User: Here are a beta-lactamase from Persephonella sp., possibly just one domain of it, and a 69-residue minibinder.

Target: MLISIEKNILKSLFIFLLFSMLFNSFGEEIEIDEETSIELKRFERACEHGDAEGCNTAASILFSFEIYNEAFFLFKKGCDKLNNAISCYNVGDFFFNGYGSVSKNESKAIKYWKKACEFSIKSNEKYCGGCYSLGNLYLHKNAPKKALYYFSLDCSKDCCEACFEIEDMYKNRLISKREFFNIKNKNKITFETCDFIKKLSDSRSHTEE

Starting design: MDEELLEEVAENFDEVVEIVKKKKKRKGLIKQSEDDVLFEALQLLFDYVQEVGSDITLREIEDAIARRL

A model of the two together, with the target as the first chain:
């Protein structure tokens, strides 16, 4: 009886030490301060209750600490279960760049960026997102008609980078004068504001140097 | 009166930029565009001016911000 109990205790200690070594091996280089850890847990609970912004915030915290696989899981939930445009955009970025155990996959990046572009139109969110990323992708694939289509969707939602890409496409003769001025005239205030923002951004970068 | 409001709004631009940065971070954007932040901050200032019933234009706010650089 005593020998049997000691043997079981030794097995338990061995298994515990193995788990401790594995956890130390996986988490040893990851240090999250107490305040950030409390925020992370709060947003993880929000995500569990179907809050897509909770999913995104928790995942973005994990991403900033290079905890990529857990970040990916939460972004996927926000996209696949909650139809969140930002979540889909971030999933697209994972497949495009290949973070953590997620391998680069252009076809899946396109799939998720299309969902992001679609959902951002429905939510009326103003940011450079999936449409802009698709525009860049198709520009690099020498498909200027597709690039222009996606850039124009985000430019109309005040993505200055998309508007600037349309200007550059015109300067590089990838689109016609009619195509360019049709878009510029539809988005005149946005283009004017973006010109100011570009000058302001350049000034702030120079000062911070 | 309008000029005092204009200068107050331009003076607060950098603070509004920081508020927008925090807002966008909480939305979980892993790549945050500075241009998106600046654009939204400017739009928030313009929305405020319109809310208080001023006829200050977006361009006038832009010019006031530029003068403070």
């Amino acid at each position: 009886m005593l020998i049997s109990i000691e043997k079981n205790i030794l097995k338990s200690l061995f298994i515990f030490l193995l788990f401790s070594m594995l956890f130390n091996s996986f988490g040893e280089e990851i240090e999250i301060d107490e305040e950030t850890s409390i925020e992370l847990k709060r947003f993880e609970r929000a995500c569990e209750h179907g809050d897509a912004e909770g999913c995104n915030t928790a995942a973005s915290i994990l991403f900033s600490f290079e905890i990529y696989n857990e970040a990916f899981f939460l972004f996927k939930k926000g996209c696949d279960k909650l139809n969140n445009a930002i979540s889909c955009y971030n999933v697209g970025d994972f497949f495009f760049n290949g973070y953590g155990s997620v391998s680069k996959n252009e076809s899946k990046a396109i799939k998720y960026w299309k969902k992001a572009c679609e959902f951002s139109i429905k939510s009326n969110e103003k940011y450079c997102g999936g449409c802009y990323s698709l525009g860049n992708l198709y520009l690099h694939k020498n498909a200027p008609k597709k690039a222009l289509y996606y850039f124009s969707l985000d430019c109309s939602k005040d993505c200055c980078e998309a508007c600037f890409e349309i200007e550059d496409m015109y300067k590089n003769r990838l689109i016609s004068k009619r195509e360019f001025f049709n878009i510029k005239n539809k988005n005149k205030i946005t283009f004017e504001t973006c010109d100011f923002i570009k000058k302001l951004s350049d000034s702030r970068s120079h000062t911070e140097e | 009166m309008d000029e005092e409001l204009l200068e107050e709004v331009a003076e607060n631009f950098d603070e509004v930029v920081e508020i927008v940065k925090k807002k966008k971070k909480r939305k979980g954007l892993i790549k945050q565009s500075e241009d998106d932040v600046l654009f939204e901050a400017l739009q928030l200032l313009f929305d405020y001016v319109q809310e208080v019933g001023s006829d200050i234009t977006l361009r006038e706010i832009e010019d006031a911000i530029a003068r403070r650089l």

How does the binder sit?

Advisor: All structures and binding outcomes here are computed predictions, with no assay behind them. The binder has three helices. The loop after the first lies against target Ser60, Phe63, Phe75, Ile86 and Asn90. The second and third meet a target helix carrying Phe196, Ile197, Leu200 and Arg204. Each mutant alters the binder and is compared with the current lead, initially this design.

User: Binder Glu62, in helix 3, rests on target Phe196. Is the predicted effect of Glu62Pro on affinity positive, negative, or null?

Advisor: Strongly negative. The mutant has no reliable docked position. Proline lacks a backbone amide hydrogen and probably disrupts the helix.

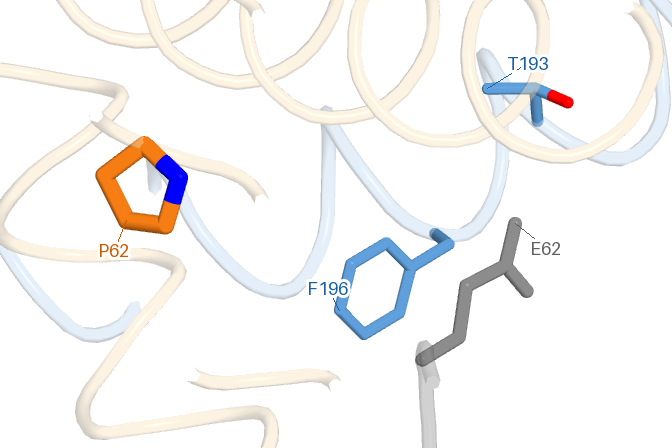
Glu62Pro overlaid on the earlier pose near target Thr193 and Phe196, with the old side chain gray, the new one orange and target residues blue. These views use one predicted model apiece and draw its polar contacts as dashes; the text follows the consensus of the predictions, so the two can differ.

User: Binder loop residue Ser33 hydrogen-bonds to target Glu161. Comment on whether Ser33Asp favours or disfavours binding.

Advisor: It disfavours predicted binding. Asp33 touches Glu161 without the hydrogen bond, and binder Lys31 loses its salt bridge to target Asp93. The neighbouring carboxylates likely repel.

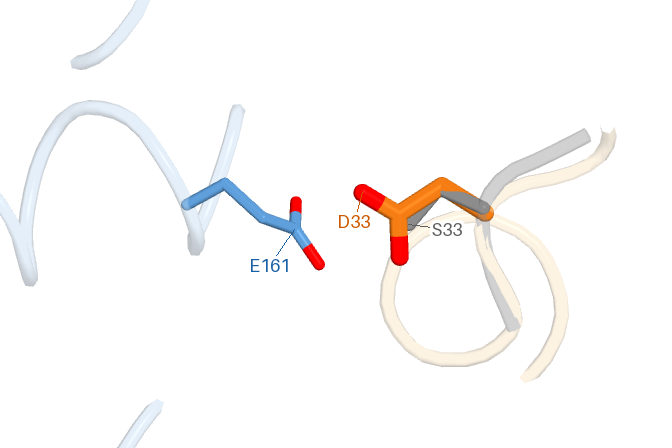
Ser33Asp beside target Glu161.

User: Binder Asp36, in helix 2, touches target Cys128 and hydrogen-bonds to its backbone, close to the like-charged Glu161. Gain, loss or no change from Asp36Lys?

Advisor: A predicted loss. Lysine instead touches target Lys126 and Asp158 and bonds to the backbones of Lys157 and Asp158, while binder Phe39 picks up target Thr190. The Cys128 bond may be worth more than these contacts and the relief from repulsion.

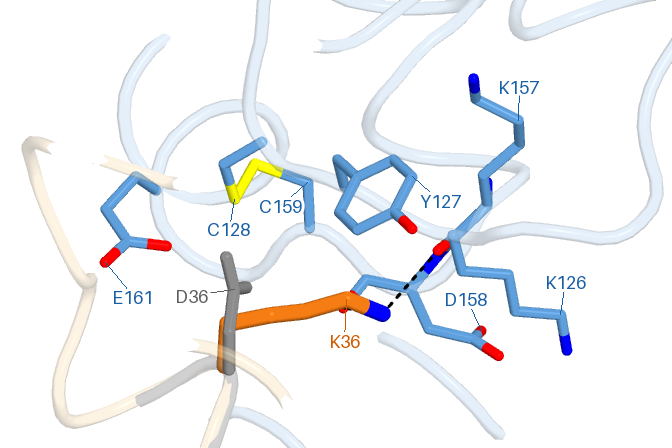
Asp36Lys among target Lys126, Cys128, Lys157, Asp158 and Glu161.

User: Binder Leu38, in helix 2, lies against target Ile197, Leu200, Ser201 and Arg204. Does Leu38Ile improve binding?

Advisor: No, it makes predicted binding worse. Isoleucine keeps only Ile197, and new contacts elsewhere, such as binder Leu29 with target Tyr89, do not compensate. Branching nearer the backbone probably denies it leucine's reach.

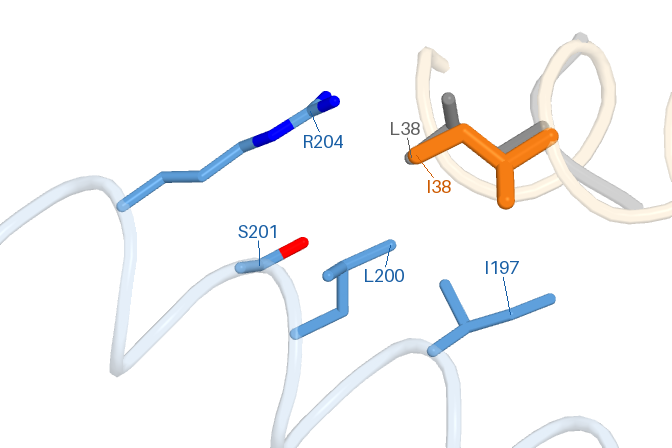
Leu38Ile with target Ile197, Leu200, Ser201 and Arg204.

User: Glu62Arg reverses the charge resting on target Phe196. Is the effect positive, negative, or null?

Advisor: Negative, in the prediction. Arginine keeps Phe196 and adds a hydrogen bond to target Thr193, so the contacts do not explain the loss.

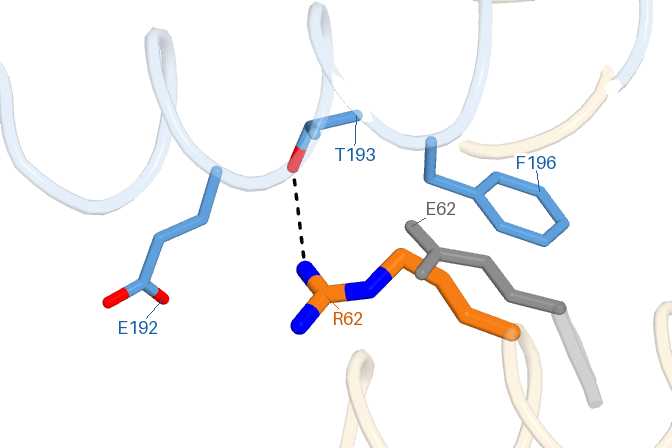
Glu62Arg near target Glu192, Thr193 and Phe196.

User: Binder Glu34, in helix 2, forms a salt bridge with target Arg204. Does Glu34Val favour or disfavour binding?

Advisor: It does neither, with predicted binding about the same. Valine gives up the bridge and only grazes target Ser201, suggesting that this ion pair contributes little. Glu34 stays.

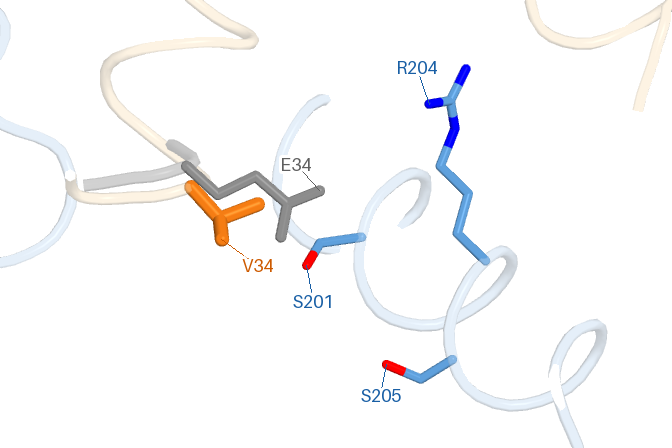
Glu34Val near target Ser201, Arg204 and Ser205.

User: Binder Ile30, in the loop, nestles against target Ser60, Phe63, Phe75 and Asn90. Gain, loss or no change from Ile30Leu?

Advisor: A predicted gain, and this mutant becomes the current lead. Leucine touches the same residues, so the contacts alone give no explanation. Its shape may fit the aromatic pocket more comfortably.

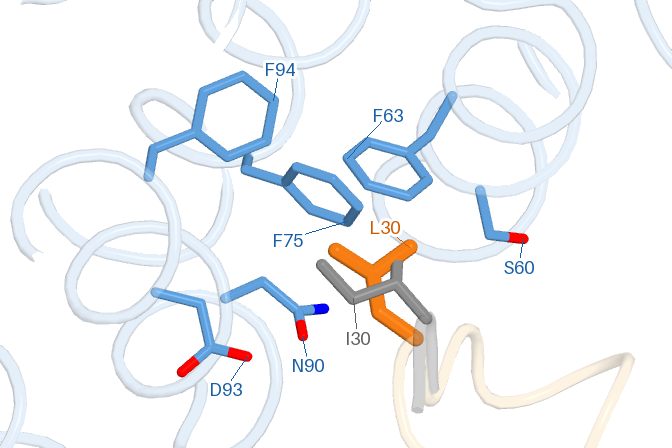
Ile30Leu among target Ser60, Phe63, Phe75 and Asn90.

User: Glu62Ile puts a hydrocarbon side chain where the binder's glutamate meets target Phe196. Does it improve binding?

Advisor: No, it makes predicted binding much worse. Isoleucine touches target Thr193 as well as Phe196, but binder Phe39 loses target Ile197. The substitution may disturb how helix 2 sits.

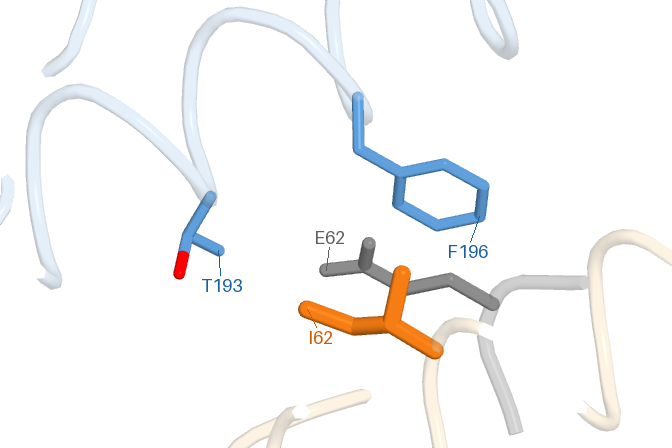
Glu62Ile beside target Thr193 and Phe196.

User: Glu62Trp offers target Phe196 an aromatic partner in place of that glutamate. Positive, negative, or null?

Advisor: The predicted effect is strongly negative. Tryptophan covers target Glu192, Thr193 and Phe196, but a salt bridge that the current lead makes from binder Arg59 to Glu192 disappears. Glu62 may help position that arginine, which tryptophan cannot do.

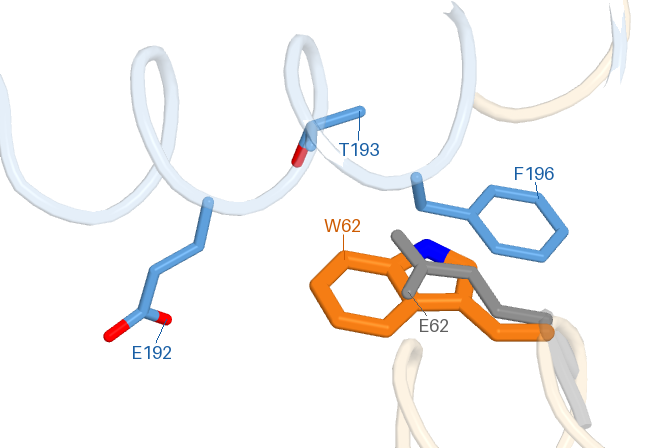
Glu62Trp with target Glu192, Thr193 and Phe196.

User: Binder Ala66, in helix 3, just brushes target Phe196. Comment on whether Ala66Trp favours or disfavours binding.

Advisor: It favours predicted binding, and joins Leu30 in the current lead. Tryptophan spreads over target Phe196, Lys199, Leu200 and Ser203. Its broad ring probably buries hydrophobic surface that alanine leaves exposed.

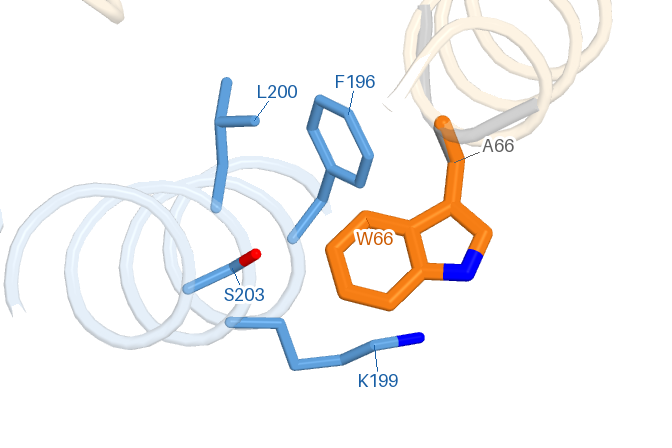
Ala66Trp with target Phe196, Lys199, Leu200 and Ser203.

User: Binder Asp35, in helix 2, touches target Ile197 and sits near the like-charged Glu161. Gain, loss or no change from Asp35Tyr?

Advisor: A large predicted loss. The mutant's placement on the target is too uncertain for its contacts to supply a reason.

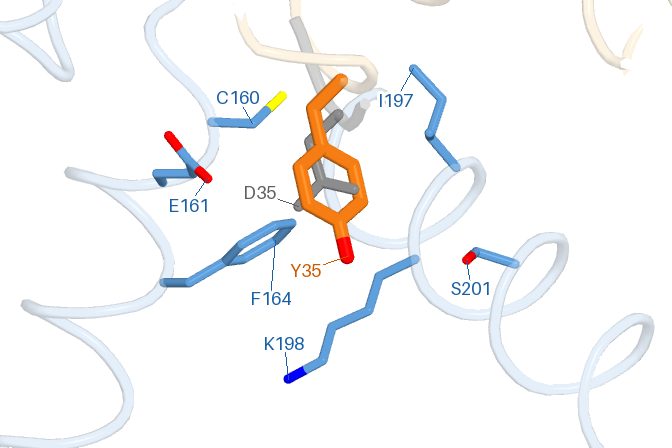
Asp35Tyr near target Cys160, Glu161, Phe164, Ile197, Lys198 and Ser201.

User: Glu62Gln keeps the shape of the side chain on target Phe196 but removes its charge. Does it improve binding?

Advisor: No, predicted binding is worse. Glutamine still touches Phe196, but binder Arg59 loses both its salt bridge to target Glu192 and its hydrogen bond to Thr193. Every replacement tried here removes the negative charge and fares worse, so that charge may organize this part of the interface.

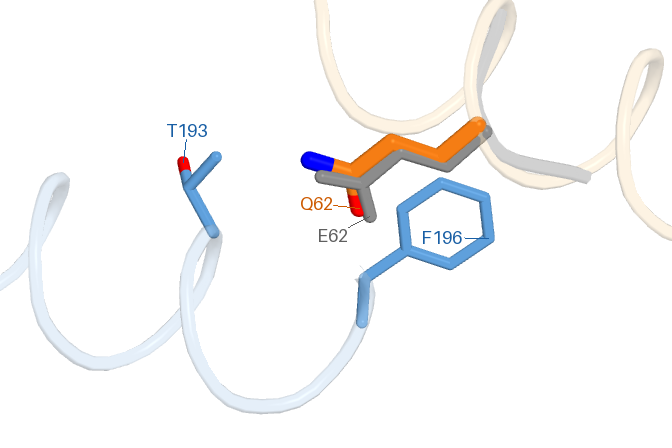
Glu62Gln beside target Thr193 and Phe196.

User: One mutant combines Lys24Ala, Asp35Tyr and Gln43Phe. Binder Lys24, in helix 1, grazes target Lys126; Asp35 touches target Ile197 near Glu161; and Gln43, in helix 2, has no stable target contact. Is the effect positive, negative, or null?

Advisor: Positive in the prediction, and all three enter the current lead. Tyr35 settles against target Cys160, Glu161, Phe164, Ile197, Lys198 and Ser201. Ala24 makes no lasting contact, and Phe43 only skims target Thr193. Filling that pocket and removing a repulsion could help, but Asp35Tyr alone fares far worse. The gain belongs to the combination, and the contacts do not show how the other mutations contribute.

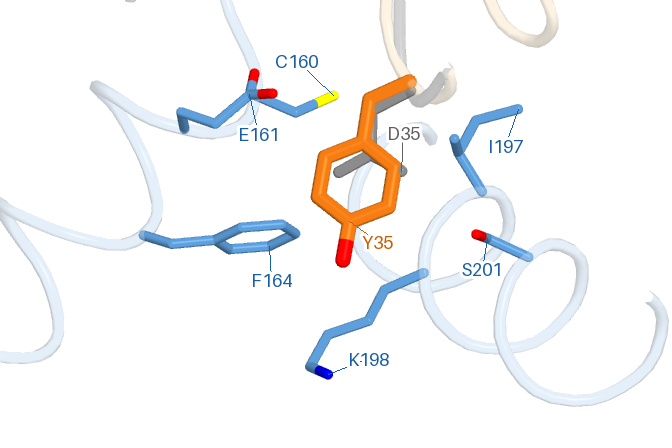
Asp35Tyr in the triple mutant, among target Cys160, Glu161, Phe164, Ile197, Lys198 and Ser201.

User: Binder Arg26, in helix 1, makes a backbone hydrogen bond with target Thr57. Does Arg26Asn favour or disfavour binding?

Advisor: It disfavours predicted binding. That bond survives, but the one from binder Asp36 to target Cys128 goes. The effect may be indirect, perhaps because asparagine supports a helix less well and lets the following loop shift.

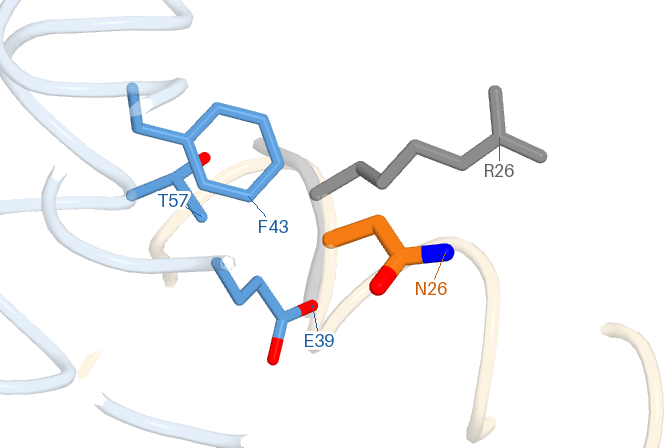
Arg26Asn near target Glu39, Phe43 and Thr57.

User: Take Asp14Met, Leu30Asn and Glu34Phe together. In the current lead, Asp14 in helix 1 pairs with target Arg204, Leu30 occupies the pocket at target Phe63 and Phe75, and Glu34 hydrogen-bonds to target Ser201. Gain, loss or no change?

Advisor: A large predicted loss, with no dependable binding pose. A polar asparagine plausibly suits the aromatic pocket poorly, but a salt-bridge partner and a hydrogen-bond partner are removed too, so no single mutation can be blamed.

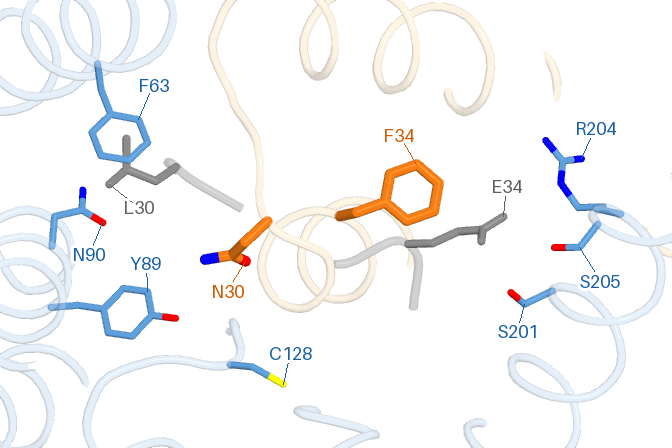
Leu30Asn and Glu34Phe overlaid on the earlier pose, near target Phe63, Asn90, Ser201 and Arg204.

User: Binder Gly28, in the loop, makes a backbone hydrogen bond with target Asn90. Does Gly28Ala improve binding?

Advisor: No, it makes predicted binding much worse. Alanine presses on target Thr57 and Ser60, and the backbone bond moves to Ser60. Binder Leu30 loses Ser60, binder Asp36 loses its bond to target Cys128, and binder Lys21 approaches the like-charged target Arg204. Even a methyl group seems enough to displace this loop.

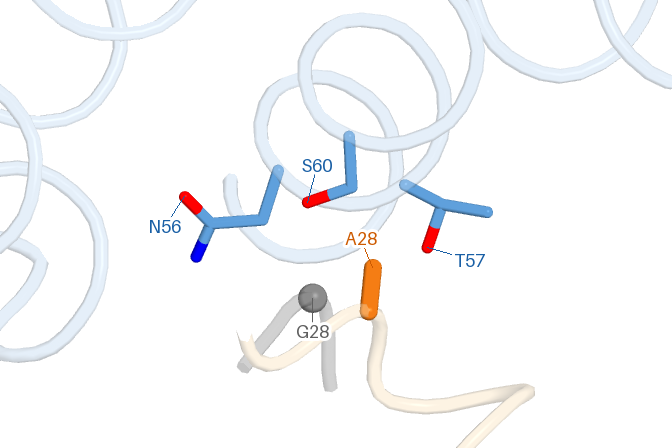
Gly28Ala beside target Asn56, Thr57 and Ser60.

User: Consider Phe39Pro, Arg59Glu and Trp66Ala together. Binder Phe39, in helix 2, contacts target Asp158, Cys160, Thr193, Cys194 and Ile197. Arg59, in helix 3, bonds to target Glu192 and Thr193, and Trp66 covers target Phe196, Lys199, Leu200 and Ser203. Positive, negative, or null?

Advisor: Strongly negative, as predicted by the model. Pro39 retains only Ile197, Glu59 faces the like-charged Glu192, and Ala66 hardly reaches Phe196. Binder Lys21 again nears target Arg204. Lost packing, repulsion and a proline within a helix could all contribute, though only position 66 has been varied alone.

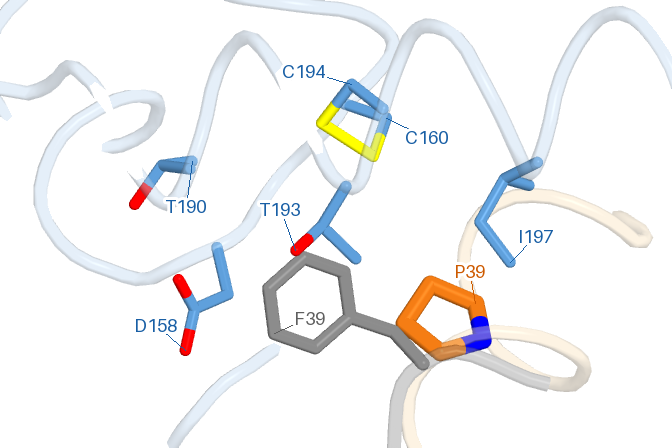
Phe39Pro with target Asp158, Cys160, Thr193, Cys194 and Ile197.

User: Which design comes out best overall?

Advisor: The one carrying Lys24Ala, Ile30Leu, Asp35Tyr, Gln43Phe and Ala66Trp. It is predicted to bind far better than the starting design, with a confidently modelled interface.

Final design: MDEELLEEVAENFDEVVEIVKKKAKRKGLLKQSEYDVLFEALFLLFDYVQEVGSDITLREIEDAIWRRL

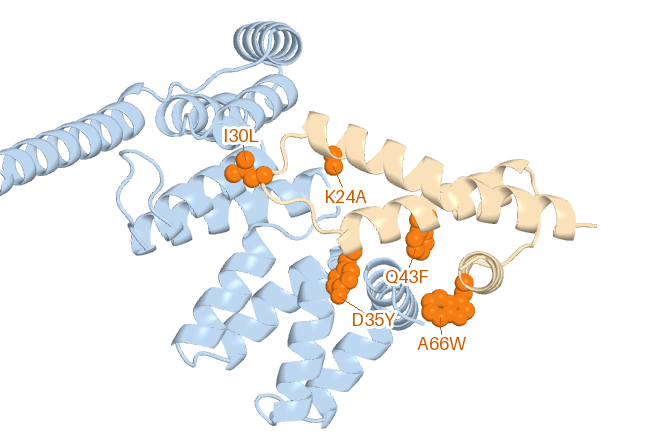
The whole final complex, with the target pale blue, the binder pale orange and side chains that differ from the start as orange spheres.

User: What does this target want from a binder?

Advisor: The predictions favour shape-matched hydrophobic packing in two regions. At the target's Phe63 and Phe75 pocket, they prefer leucine at binder position 30, with glycine at 28 letting the loop lie close. Along the target helix from Thr193 to Arg204, they favour leucine at 38 and tryptophan at 66. Phe39 also packs extensively there, though it is never changed alone. Tyrosine at 35 is favoured only in the company of Ala24 and Phe43.

Among the binder's polar residues, the predictions favour keeping Arg26, Ser33 for its bond to target Glu161, Asp36 for its bond to the target Cys128 backbone, and Glu62 alongside Arg59, which pairs with target Glu192. Position 34 tolerates valine.

They disfavour proline in the contacting helices, alanine at 28, an acid at 33, lysine at 36, isoleucine at 38 and every replacement tried at 62. Extra contacts tend to bring no predicted benefit when they cost existing ones.